The target is the small ribosomal subunit protein bS20 from Bacillota.

Target sequence: MANIKSQKKRILTNAKSNDINTARRTRVKNLTKEFMTFIEAKDIAGAEAKLPELVSELMSSDIMHKKSSSRKIAYASRLLDELKKQA

Starting design, an antibody Fv with each chain numbered sequentially: VH: EVQLVESGGGLVQPGGSLRLSCAASGFTSKYPVTHWVRQAPGKGLEWVAYIRYLLLSASYADSVKGRFTISADTSKNTAYLQMNSLRAEDTAVYYCARDDRDPIIQITGDFAEIIDYWGQGTLVTVSS VL: DIQMTQSPSSLSASVGDRVTITCRASQSIDYYLAWYQQKPGKAPKLLIYSVDDLESGVPSRFSGSRSGTDFTLTISSLQPEDFATYYCQQSYTGTWTFGQGTKVEIK

The two are predicted to dock like this:
């Protein structure tokens, strides 16, 4: 096996990167649950206050695949817009 | 296991009305989105409407706005399409279709808004 | 209103052929693009979502790609069960639209 030193560096880097991504996914999941609690309770003010924090975490380029961040933000925003239209 | 069953199709005269039902069974999602998608004989798929169970909010294709109303009875796990002022061009097989992913999964996962379950279709014929 | 224009409307191909189907959106739809397969007398089936993600159970010979507002479905080696009609679909707005379909027939 050539490049054993390079493979060891990649393995260590992947483990550190995976820990960071796991923490970010947990934070996104928790923020999403909080946001959804406000939506389910039809609490517009609570959902409006929570959405920017969720959006900021979704926009972090390393948590979710880049192509999906704008989709998720648009989806969450659409739920809030739909709730506002019922008010 | 999971099943979507459309009913209420049939023959109706232009200007008439018809109500379609979509009964769902075996699903475990809390907040699905139910769609109606139609396909005229020998033609392609046309999206008609959806209802989001989360807020009972609806959206319609321009071709049916003002004539069709989508609704749901969440206690019966059944969606409805009320079709009024029917025209010959409304003749189609009407599919009930479902996005069975809860909002948390839509935000945290790598899913787009999609349709993952389809019923068998019910034929609506609008003819004099 | 977002229009989805598929090309070609139909094509003939042999088993083993590489098949490419194109879908053009009338405006940017980001990654809100799915591909469905429909066989005669059956309801459609989801193949690909978010441009290039395969639905569970879909063979790896299916793939999707994007260049701007042009989206492509590719079947790398056509199999007998792949003769069907294929539809693209956008969900970028609250008013969904399908392409008109591409029929893949046996040569």
């Amino acid at each position: 096996m050539a490049n054993i030193k390079s493979q060891k560096k990649r393995i260590l880097t992947n483990a550190k990167s995976n820990d960071i991504n796991t923490a970010r996914r947990t934070r996104v999941k928790n923020l999403t649950k909080e946001f959804m609690t406000f939506i389910e309770a039809k609490d517009i003010a609570g959902a409006e206050a929570k959405l920017p924090e969720l959006v900021s975490e979704l926009m972090s380029s390393d948590i979710m695949h880049k192509k999906s961040s704008s989709r998720k933000i648009a989806y969450a925003s659409r739920l809030l817009d739909e709730l506002k239209k019922q008010a | 296991e999971v099943q979507l069953v459309e009913s209420g199709g049939g023959l109706v005269q232009p200007g008439g009305s018809l109500r379609l039902s979509c009964a769902a069974s075996g699903f475990t999602s809390k907040y699905p989105v139910t769609h109606w998608v139609r396909q005229a004989p020998g033609k392609g798929l046309e999206w008609v409407a959806y209802i989001r169970y989360l807020l009972l909010s609806a959206s319609y294709a321009d071709s049916v706005k003002g004539r069709f109303t989508i609704s749901a009875d969440t206690s019966k796990n059944t969606a409805y399409l009320q079709m009024n002022s029917l025209r010959a061009e409304d003749t189609a097989v009407y599919y009930c279709a479902r996005d069975d992913r809860d909002p948390i999964i839509q935000i945290t996962g790598d899913f787009a808004e999609i349709i993952d379950y389809w019923g068998q279709g019910t034929l609506v014929t609008v003819s004099s | 209103d977002i229009q989805m224009t598929q090309s070609p409307s139909s094509l003939s191909a042999s088993v083993g052929d590489r098949v490419t189907i194109t879908c053009r959106a009338s405006q940017s739809i980001d990654y809100y693009l799915a591909w469905y397969q429909q066989k005669p007398g059956k309801a459609p089936k989801l193949l690909i979502y978010s441009v290039d993600d395969l639905e569970s159970g879909v063979p790896s010979r299916f793939s999707g790609s994007r260049s701007g507002t042009d989206f492509t479905l590719t079947i790398s080696s056509l199999q007998p069960e792949d003769f069907a009609t294929y539809y693209c679909q956008q969900s970028y707005t609250g008013t969904w639209t399908f392409g008109q379909g591409t029929k893949v027939e046996i040569k």

The structures and the binding outcomes described here all come from a structure prediction model; none of them was measured.

The first design puts arginine in place of heavy Pro103 and threonine in place of light Tyr31. The effect of this pair on binding is predicted to be detrimental, so the starting design remains the best design so far. Pro103, in CDR-H3, packs against the target's Met36 and Tyr75, while Arg103 finds no steady partner. Light Tyr31, in CDR-L1, rests on the target's Lys67, and the smaller threonine still does. The likelier weak point is therefore position 103, where a long charged side chain probably suits a largely nonpolar patch poorly.

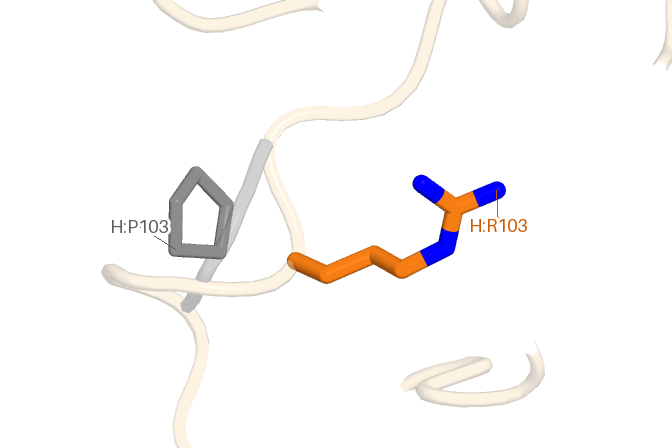
Close-up of arginine (orange) in place of heavy Pro103 (gray), with the old binder laid onto the new pose and no target residue near enough to be drawn. In every panel, a dashed line is a polar contact in that particular model; the text goes by what most predictions agree on, which may be fewer bonds.

Next come aspartate in place of heavy Leu55 and leucine in place of heavy Phe111. Applied to this binder, the two changes yield what is predicted to be a much looser binder of the target, and they are dropped. Leu55, in CDR-H2, packs on the target's Glu82 and Leu83, and its backbone hydrogen-bonds to Gln86. Phe111, in CDR-H3, offers a backbone hydrogen bond to the target's Arg71. The new complex can't be placed reliably, so there are no new contacts to compare. A plausible reason is that Asp55 brings a negative charge up to the target's own negative Glu82.

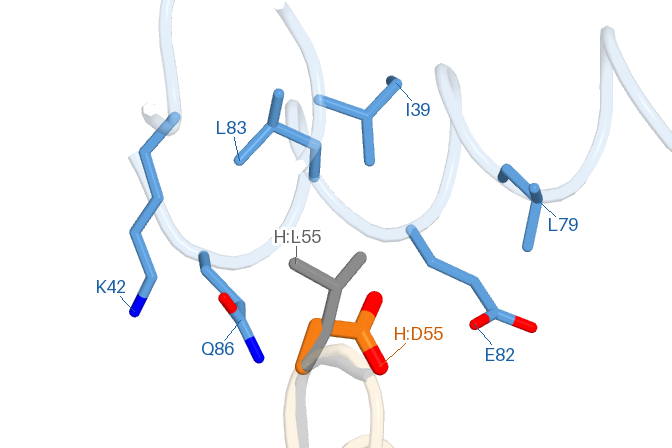
Close-up of aspartate in place of heavy Leu55, laid onto the earlier design's pose, with the target's Ile39, Lys42, Leu79, Glu82, Leu83 and Gln86.

Now turn to CDR-L2, with tyrosine in place of light Ser50 and tryptophan in place of light Asp52. If you make both changes in this binder, binding to the target is predicted to go down, and the best design so far stands. Ser50 gives a backbone hydrogen bond to the target's Lys67, and Asp52 forms a salt bridge with the same lysine. Tyr50 hydrogen-bonds to the backbone of Lys67 and packs on Lys67 and Arg71; Trp52 packs on Lys67. Contact has grown, yet the salt bridges from both Asp52 and its neighbor Asp53 are gone. Surface contact probably doesn't repay the loss of opposite charge beside a lysine.

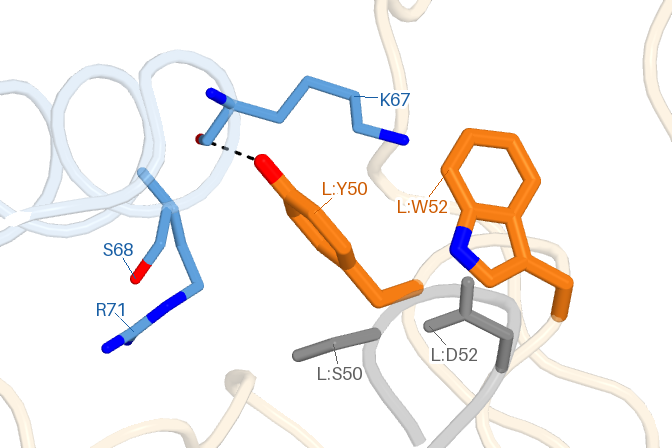
Close-up of tyrosine in place of light Ser50 and tryptophan in place of light Asp52, with the target's Lys67, Ser68 and Arg71.

The next design has threonine in place of heavy Tyr50 and leucine in place of heavy Gln106. Swap them in and the binder is expected to end up weaker, so neither is kept. Tyr50, in CDR-H2, hydrogen-bonds to the target's Glu82; Thr50 reaches nothing steadily. Gln106, in CDR-H3, packs on the target's Tyr75 and makes a backbone hydrogen bond to Arg71; Leu106 keeps only the packing. The whole pose shifts, and heavy Arg52 loses its salt bridge with Glu82. Threonine may simply be too small to fill tyrosine's place, but the pair can't be untangled here.

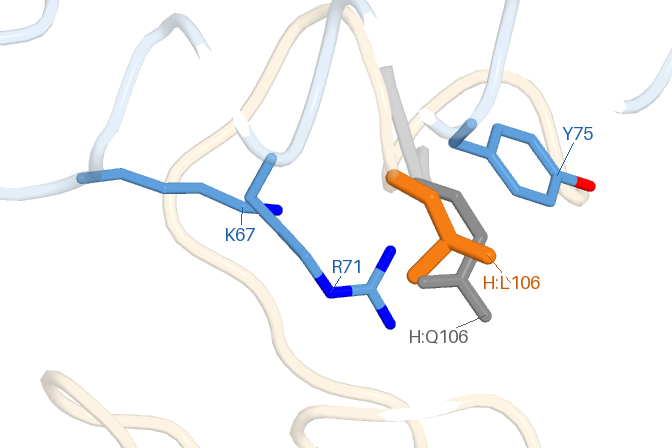
Close-up of leucine in place of heavy Gln106, with the target's Lys67, Arg71 and Tyr75.

Position 55 returns, this time with tryptophan in place of heavy Leu55, alongside threonine in place of heavy Phe111. The effect on binding is predicted to be neutral, and the changes are not carried forward. Trp55 spreads over the target's Ile39, Lys42, Leu79, Glu82, Leu83 and Gln86, and hydrogen-bonds to the backbone of Ile39. Against that, the backbone bond to Gln86 disappears, Thr111 has only a faint contact with Arg71, and heavy Asp110 loses its salt bridge with the target's Lys72. The broad aromatic surface gained is perhaps offset by these losses.

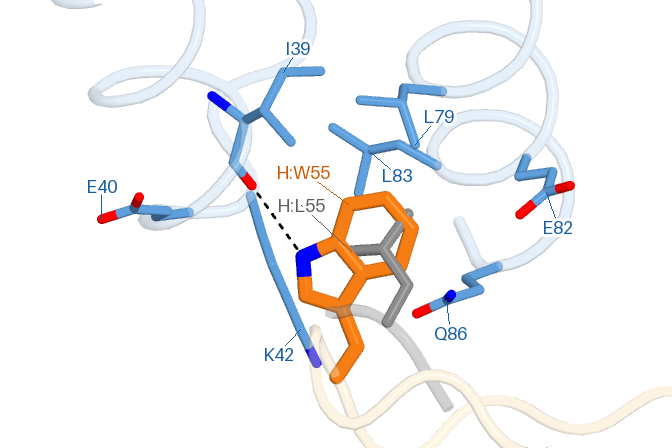
Close-up of tryptophan in place of heavy Leu55, with the target's Ile39, Glu40, Lys42, Leu79, Glu82, Leu83 and Gln86.

Here the changes are phenylalanine in place of heavy Tyr50 and histidine in place of light Asp30. Applied to this binder, they yield a predicted equivalent of the best design so far, which is retained. Phe50 can't make tyrosine's hydrogen bond to the target's Glu82, and His30, in CDR-L1, gives up aspartate's hydrogen bond to Ser70. Neither newcomer has a steady contact. These two polar contacts seem to contribute little, or their loss is balanced by something the contacts don't show.

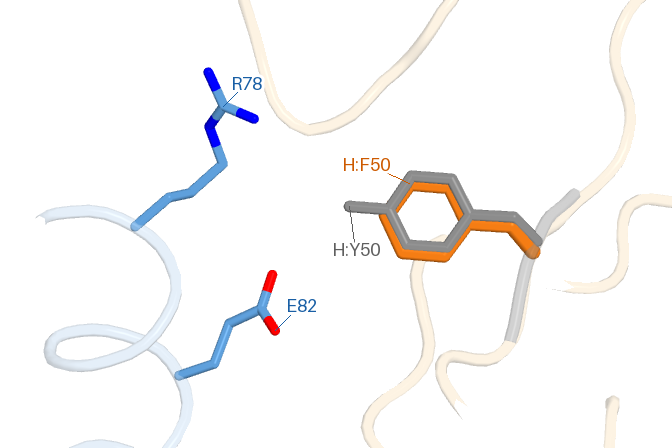
Close-up of phenylalanine in place of heavy Tyr50, with the target's Arg78 and Glu82.

Consider leucine in place of heavy Arg52 and glutamate in place of light Asp52. If you make this pair of changes, binding is predicted to drop a long way, and the best design so far is unchanged. Arg52, in CDR-H2, packs on the target's Leu79 and Glu82 and forms a salt bridge with Glu82, although the target's like-charged Arg78 is close by. Leu52 only grazes Leu79. On the light chain, Glu52 preserves the salt bridge with Lys67. The loss of positive charge facing Glu82 is thus the more likely culprit.

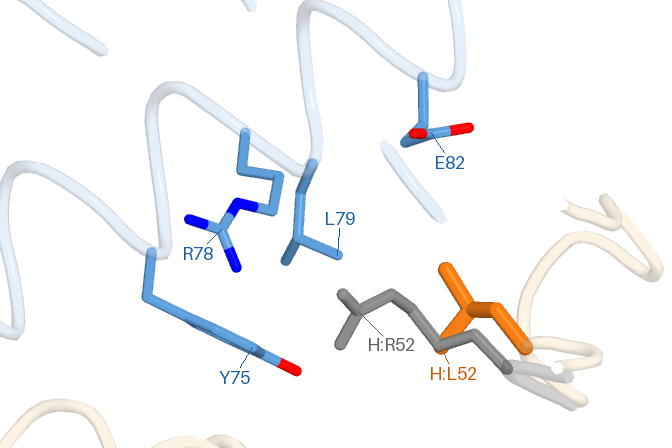
Close-up of leucine in place of heavy Arg52, with the target's Tyr75, Arg78, Leu79 and Glu82.

Two CDR-H3 changes follow: valine in place of heavy Arg101 and isoleucine in place of heavy Gln106. Swap them in and the binder is predicted to end up stronger; this becomes the best design so far, and both changes are carried forward. Position 101 has no steady target contact before or after. Ile106 still packs on the target's Tyr75 but lacks glutamine's backbone bond to Arg71. Nearby, heavy Ile107 gains packing on Leu54 and heavy Ala112 on Arg71, while Asp110 loses its salt bridge with Lys72. A nonpolar side chain plausibly suits Tyr75, but the contacts don't say which change helps.

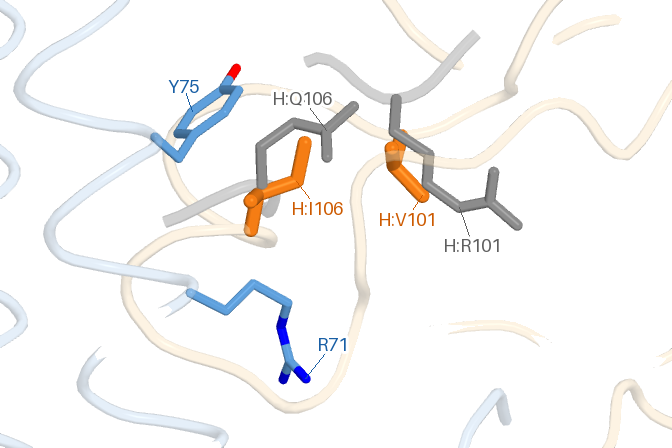
Close-up of isoleucine in place of heavy Gln106 and valine in place of heavy Arg101, with the target's Arg71 and Tyr75.

On that background, glycine goes in place of heavy Ile114 and glutamine in place of light Tyr49. The effect on binding is predicted to be favorable, so both stay and the best design so far is updated. Heavy position 114 lies in CDR-H3 and light position 49 in the framework, and neither touches the target steadily in either version. The one contact gained is heavy Tyr31 packing on the target's Glu40. That is too little to explain the improvement.

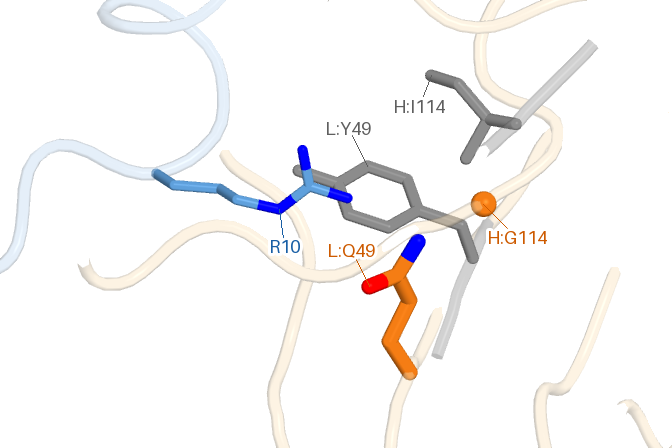
Close-up of glycine in place of heavy Ile114 and glutamine in place of light Tyr49, with the target's Arg10.

Heavy position 52 is tested again, with glutamate in place of Arg52 and alanine in place of heavy Asp100. Applied to this binder, the pair yields what is predicted to be a far looser binder, and it is set aside. Arg52 holds the target's Glu82 through a salt bridge; Asp100, in CDR-H3, has no steady contact to lose. The new pose is too uncertain to read. Reversing the charge at 52 would set glutamate against glutamate, which probably accounts for much of the damage.

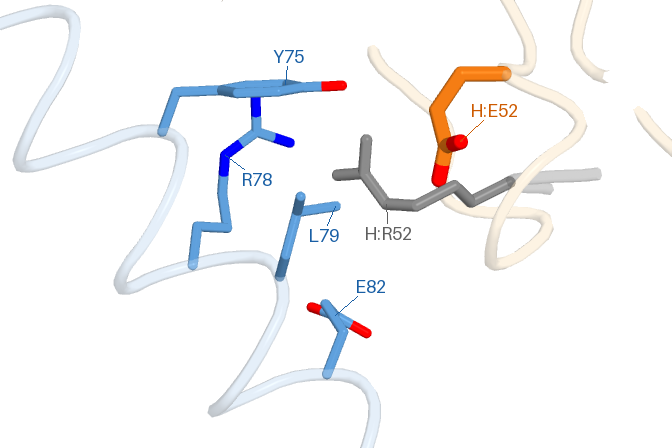
Close-up of glutamate in place of heavy Arg52, with the target's Tyr75, Arg78, Leu79 and Glu82.

Aspartate in place of heavy Leu55 comes back with a new partner, tyrosine in place of light Glu55. If you make these changes, binding is predicted to go down sharply, and the best design so far holds. Heavy Leu55 again loses its place against the target's Glu82 and Leu83, whereas light Glu55, in CDR-L2, had no steady contact. Once more the pose can't be trusted. Asp55 is what this design shares with the earlier one, and like charge near Glu82 remains a reasonable explanation for both.

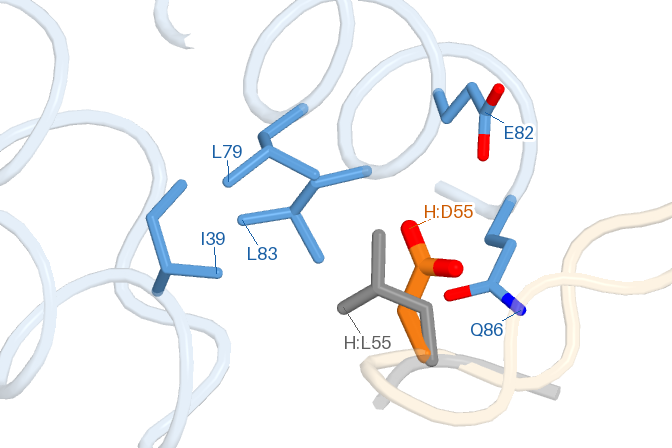
Close-up of aspartate in place of heavy Leu55, laid onto the earlier design's pose, with the target's Ile39, Leu79, Glu82, Leu83 and Gln86.

Now take serine in place of heavy Leu56 and phenylalanine in place of light Tyr92. Swap them in and the binder is predicted to bind just like the best design so far, which is kept. Position 56, in CDR-H2, grazes the target's Gln86 with either side chain. Light position 92, in CDR-L3, hydrogen-bonds to Arg78 through its own backbone, so removing tyrosine's hydroxyl leaves that bond in place.

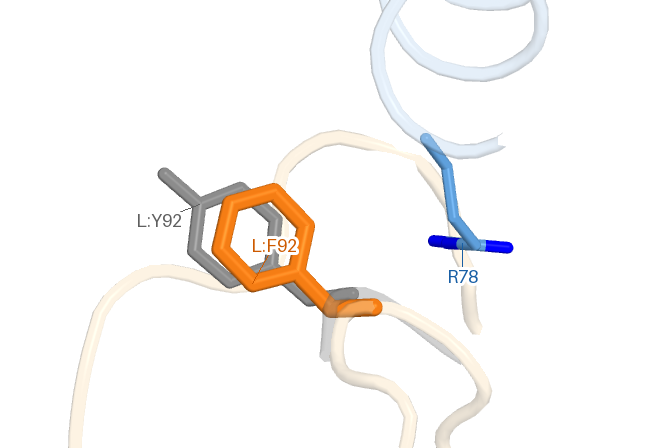
Close-up of phenylalanine in place of light Tyr92, with the target's Arg78.

A gentle pair on the light chain is threonine in place of Ser56 and serine in place of Thr93. The effect on binding is predicted to be neutral, and neither change is adopted. Position 56, in CDR-L2, has no steady contact in either form, and position 93, in CDR-L3, keeps its slight touch on the target's Arg78. Similar small polar side chains at the edge of an interface would be expected to matter little.

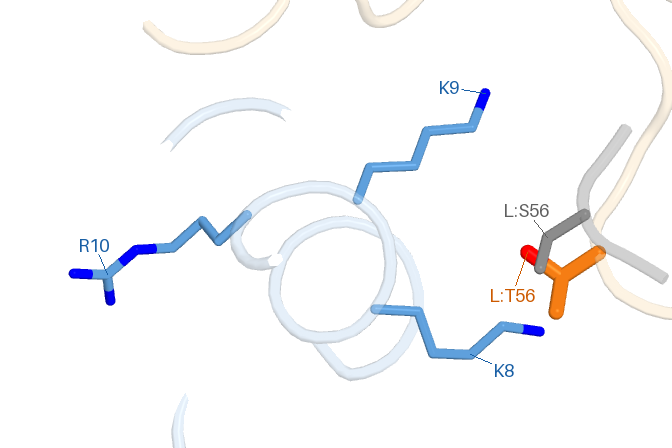
Close-up of threonine in place of light Ser56, with the target's Lys8, Lys9 and Arg10.

Staying on the light chain, leucine goes in place of Tyr32 and glycine in place of Thr93. Applied to this binder, they yield a predicted tighter binder of the target, so both are carried forward into a new best design so far. Tyr32, in CDR-L1, packs on the target's Arg71 and Ala74; Leu32 holds on to Arg71 only. Gly93 still just brushes Arg78, and heavy Leu54 gains packing on Glu40. An aromatic ring is evidently not required at 32 in the model, but the contacts don't account for the gain.

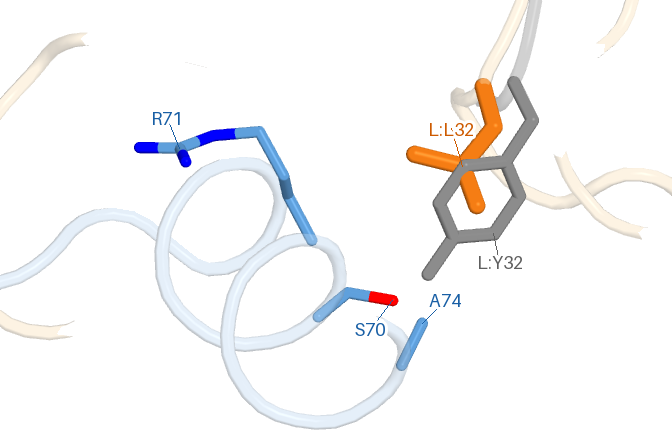
Close-up of leucine in place of light Tyr32, with the target's Ser70, Arg71 and Ala74.

Finally, tyrosine replaces heavy Leu56 and asparagine replaces heavy Thr108. If you make both changes, binding is predicted to fall heavily, and they are rejected. Tyr56 grazes the target's Gln86 much as leucine did. Thr108, in CDR-H3, packs on the target's Thr32, but Asn108 has only a faint contact with Lys29. The pose moves, costing heavy Leu54 its packing on Met36 and Glu40 and Pro103 its packing on Tyr75. Asparagine, more polar than threonine, may fit this spot less well, though Tyr56 can't be cleared.

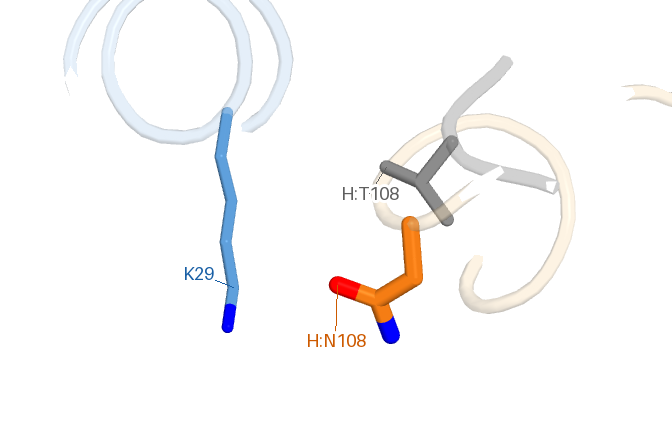
Close-up of asparagine in place of heavy Thr108, with the old binder laid onto the new pose and the target's Lys29.

The overall best is therefore the design with Val101, Ile106 and Gly114 in the heavy chain and Leu32, Gln49 and Gly93 in the light chain, predicted to bind far better than the start.

Final design: VH: EVQLVESGGGLVQPGGSLRLSCAASGFTSKYPVTHWVRQAPGKGLEWVAYIRYLLLSASYADSVKGRFTISADTSKNTAYLQMNSLRAEDTAVYYCARDDVDPIIIITGDFAEGIDYWGQGTLVTVSS VL: DIQMTQSPSSLSASVGDRVTITCRASQSIDYLLAWYQQKPGKAPKLLIQSVDDLESGVPSRFSGSRSGTDFTLTISSLQPEDFATYYCQQSYGGTWTFGQGTKVEIK

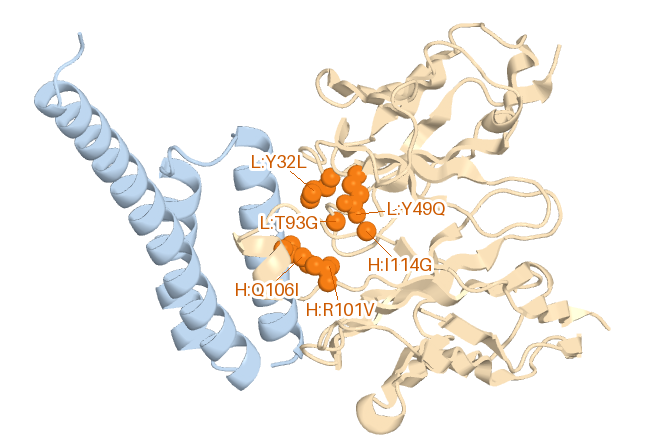
The whole final complex, with the target pale blue, the binder pale orange, and the side chains that differ from the start as orange spheres.

What does this target want from a binder? The predictions favor a positive side chain at heavy 52, facing the target's Glu82: both leucine and glutamate there coincide with large losses. They favor a sizeable nonpolar residue at heavy 55, where leucine serves well and tryptophan is tolerated, while aspartate fails with two different partners. Heavy 103 seems to want something compact and nonpolar against Met36 and Tyr75, and threonine looks worth keeping at 108. On the light chain, keep acids at 52 and 53 to pair with the target's Lys67; glutamate at 52 preserves that bridge. Isoleucine at heavy 106 belongs to a winning pair and leucine to a losing one, so neither is settled. Heavy Tyr50 tolerates phenylalanine, but threonine there is doubtful. Above all, avoid placing negative charge beside Glu82 or trading away the acids beside Lys67. Lastly, residues without target contact still deserve testing, since some of the predicted gains came from changes the contacts can't explain.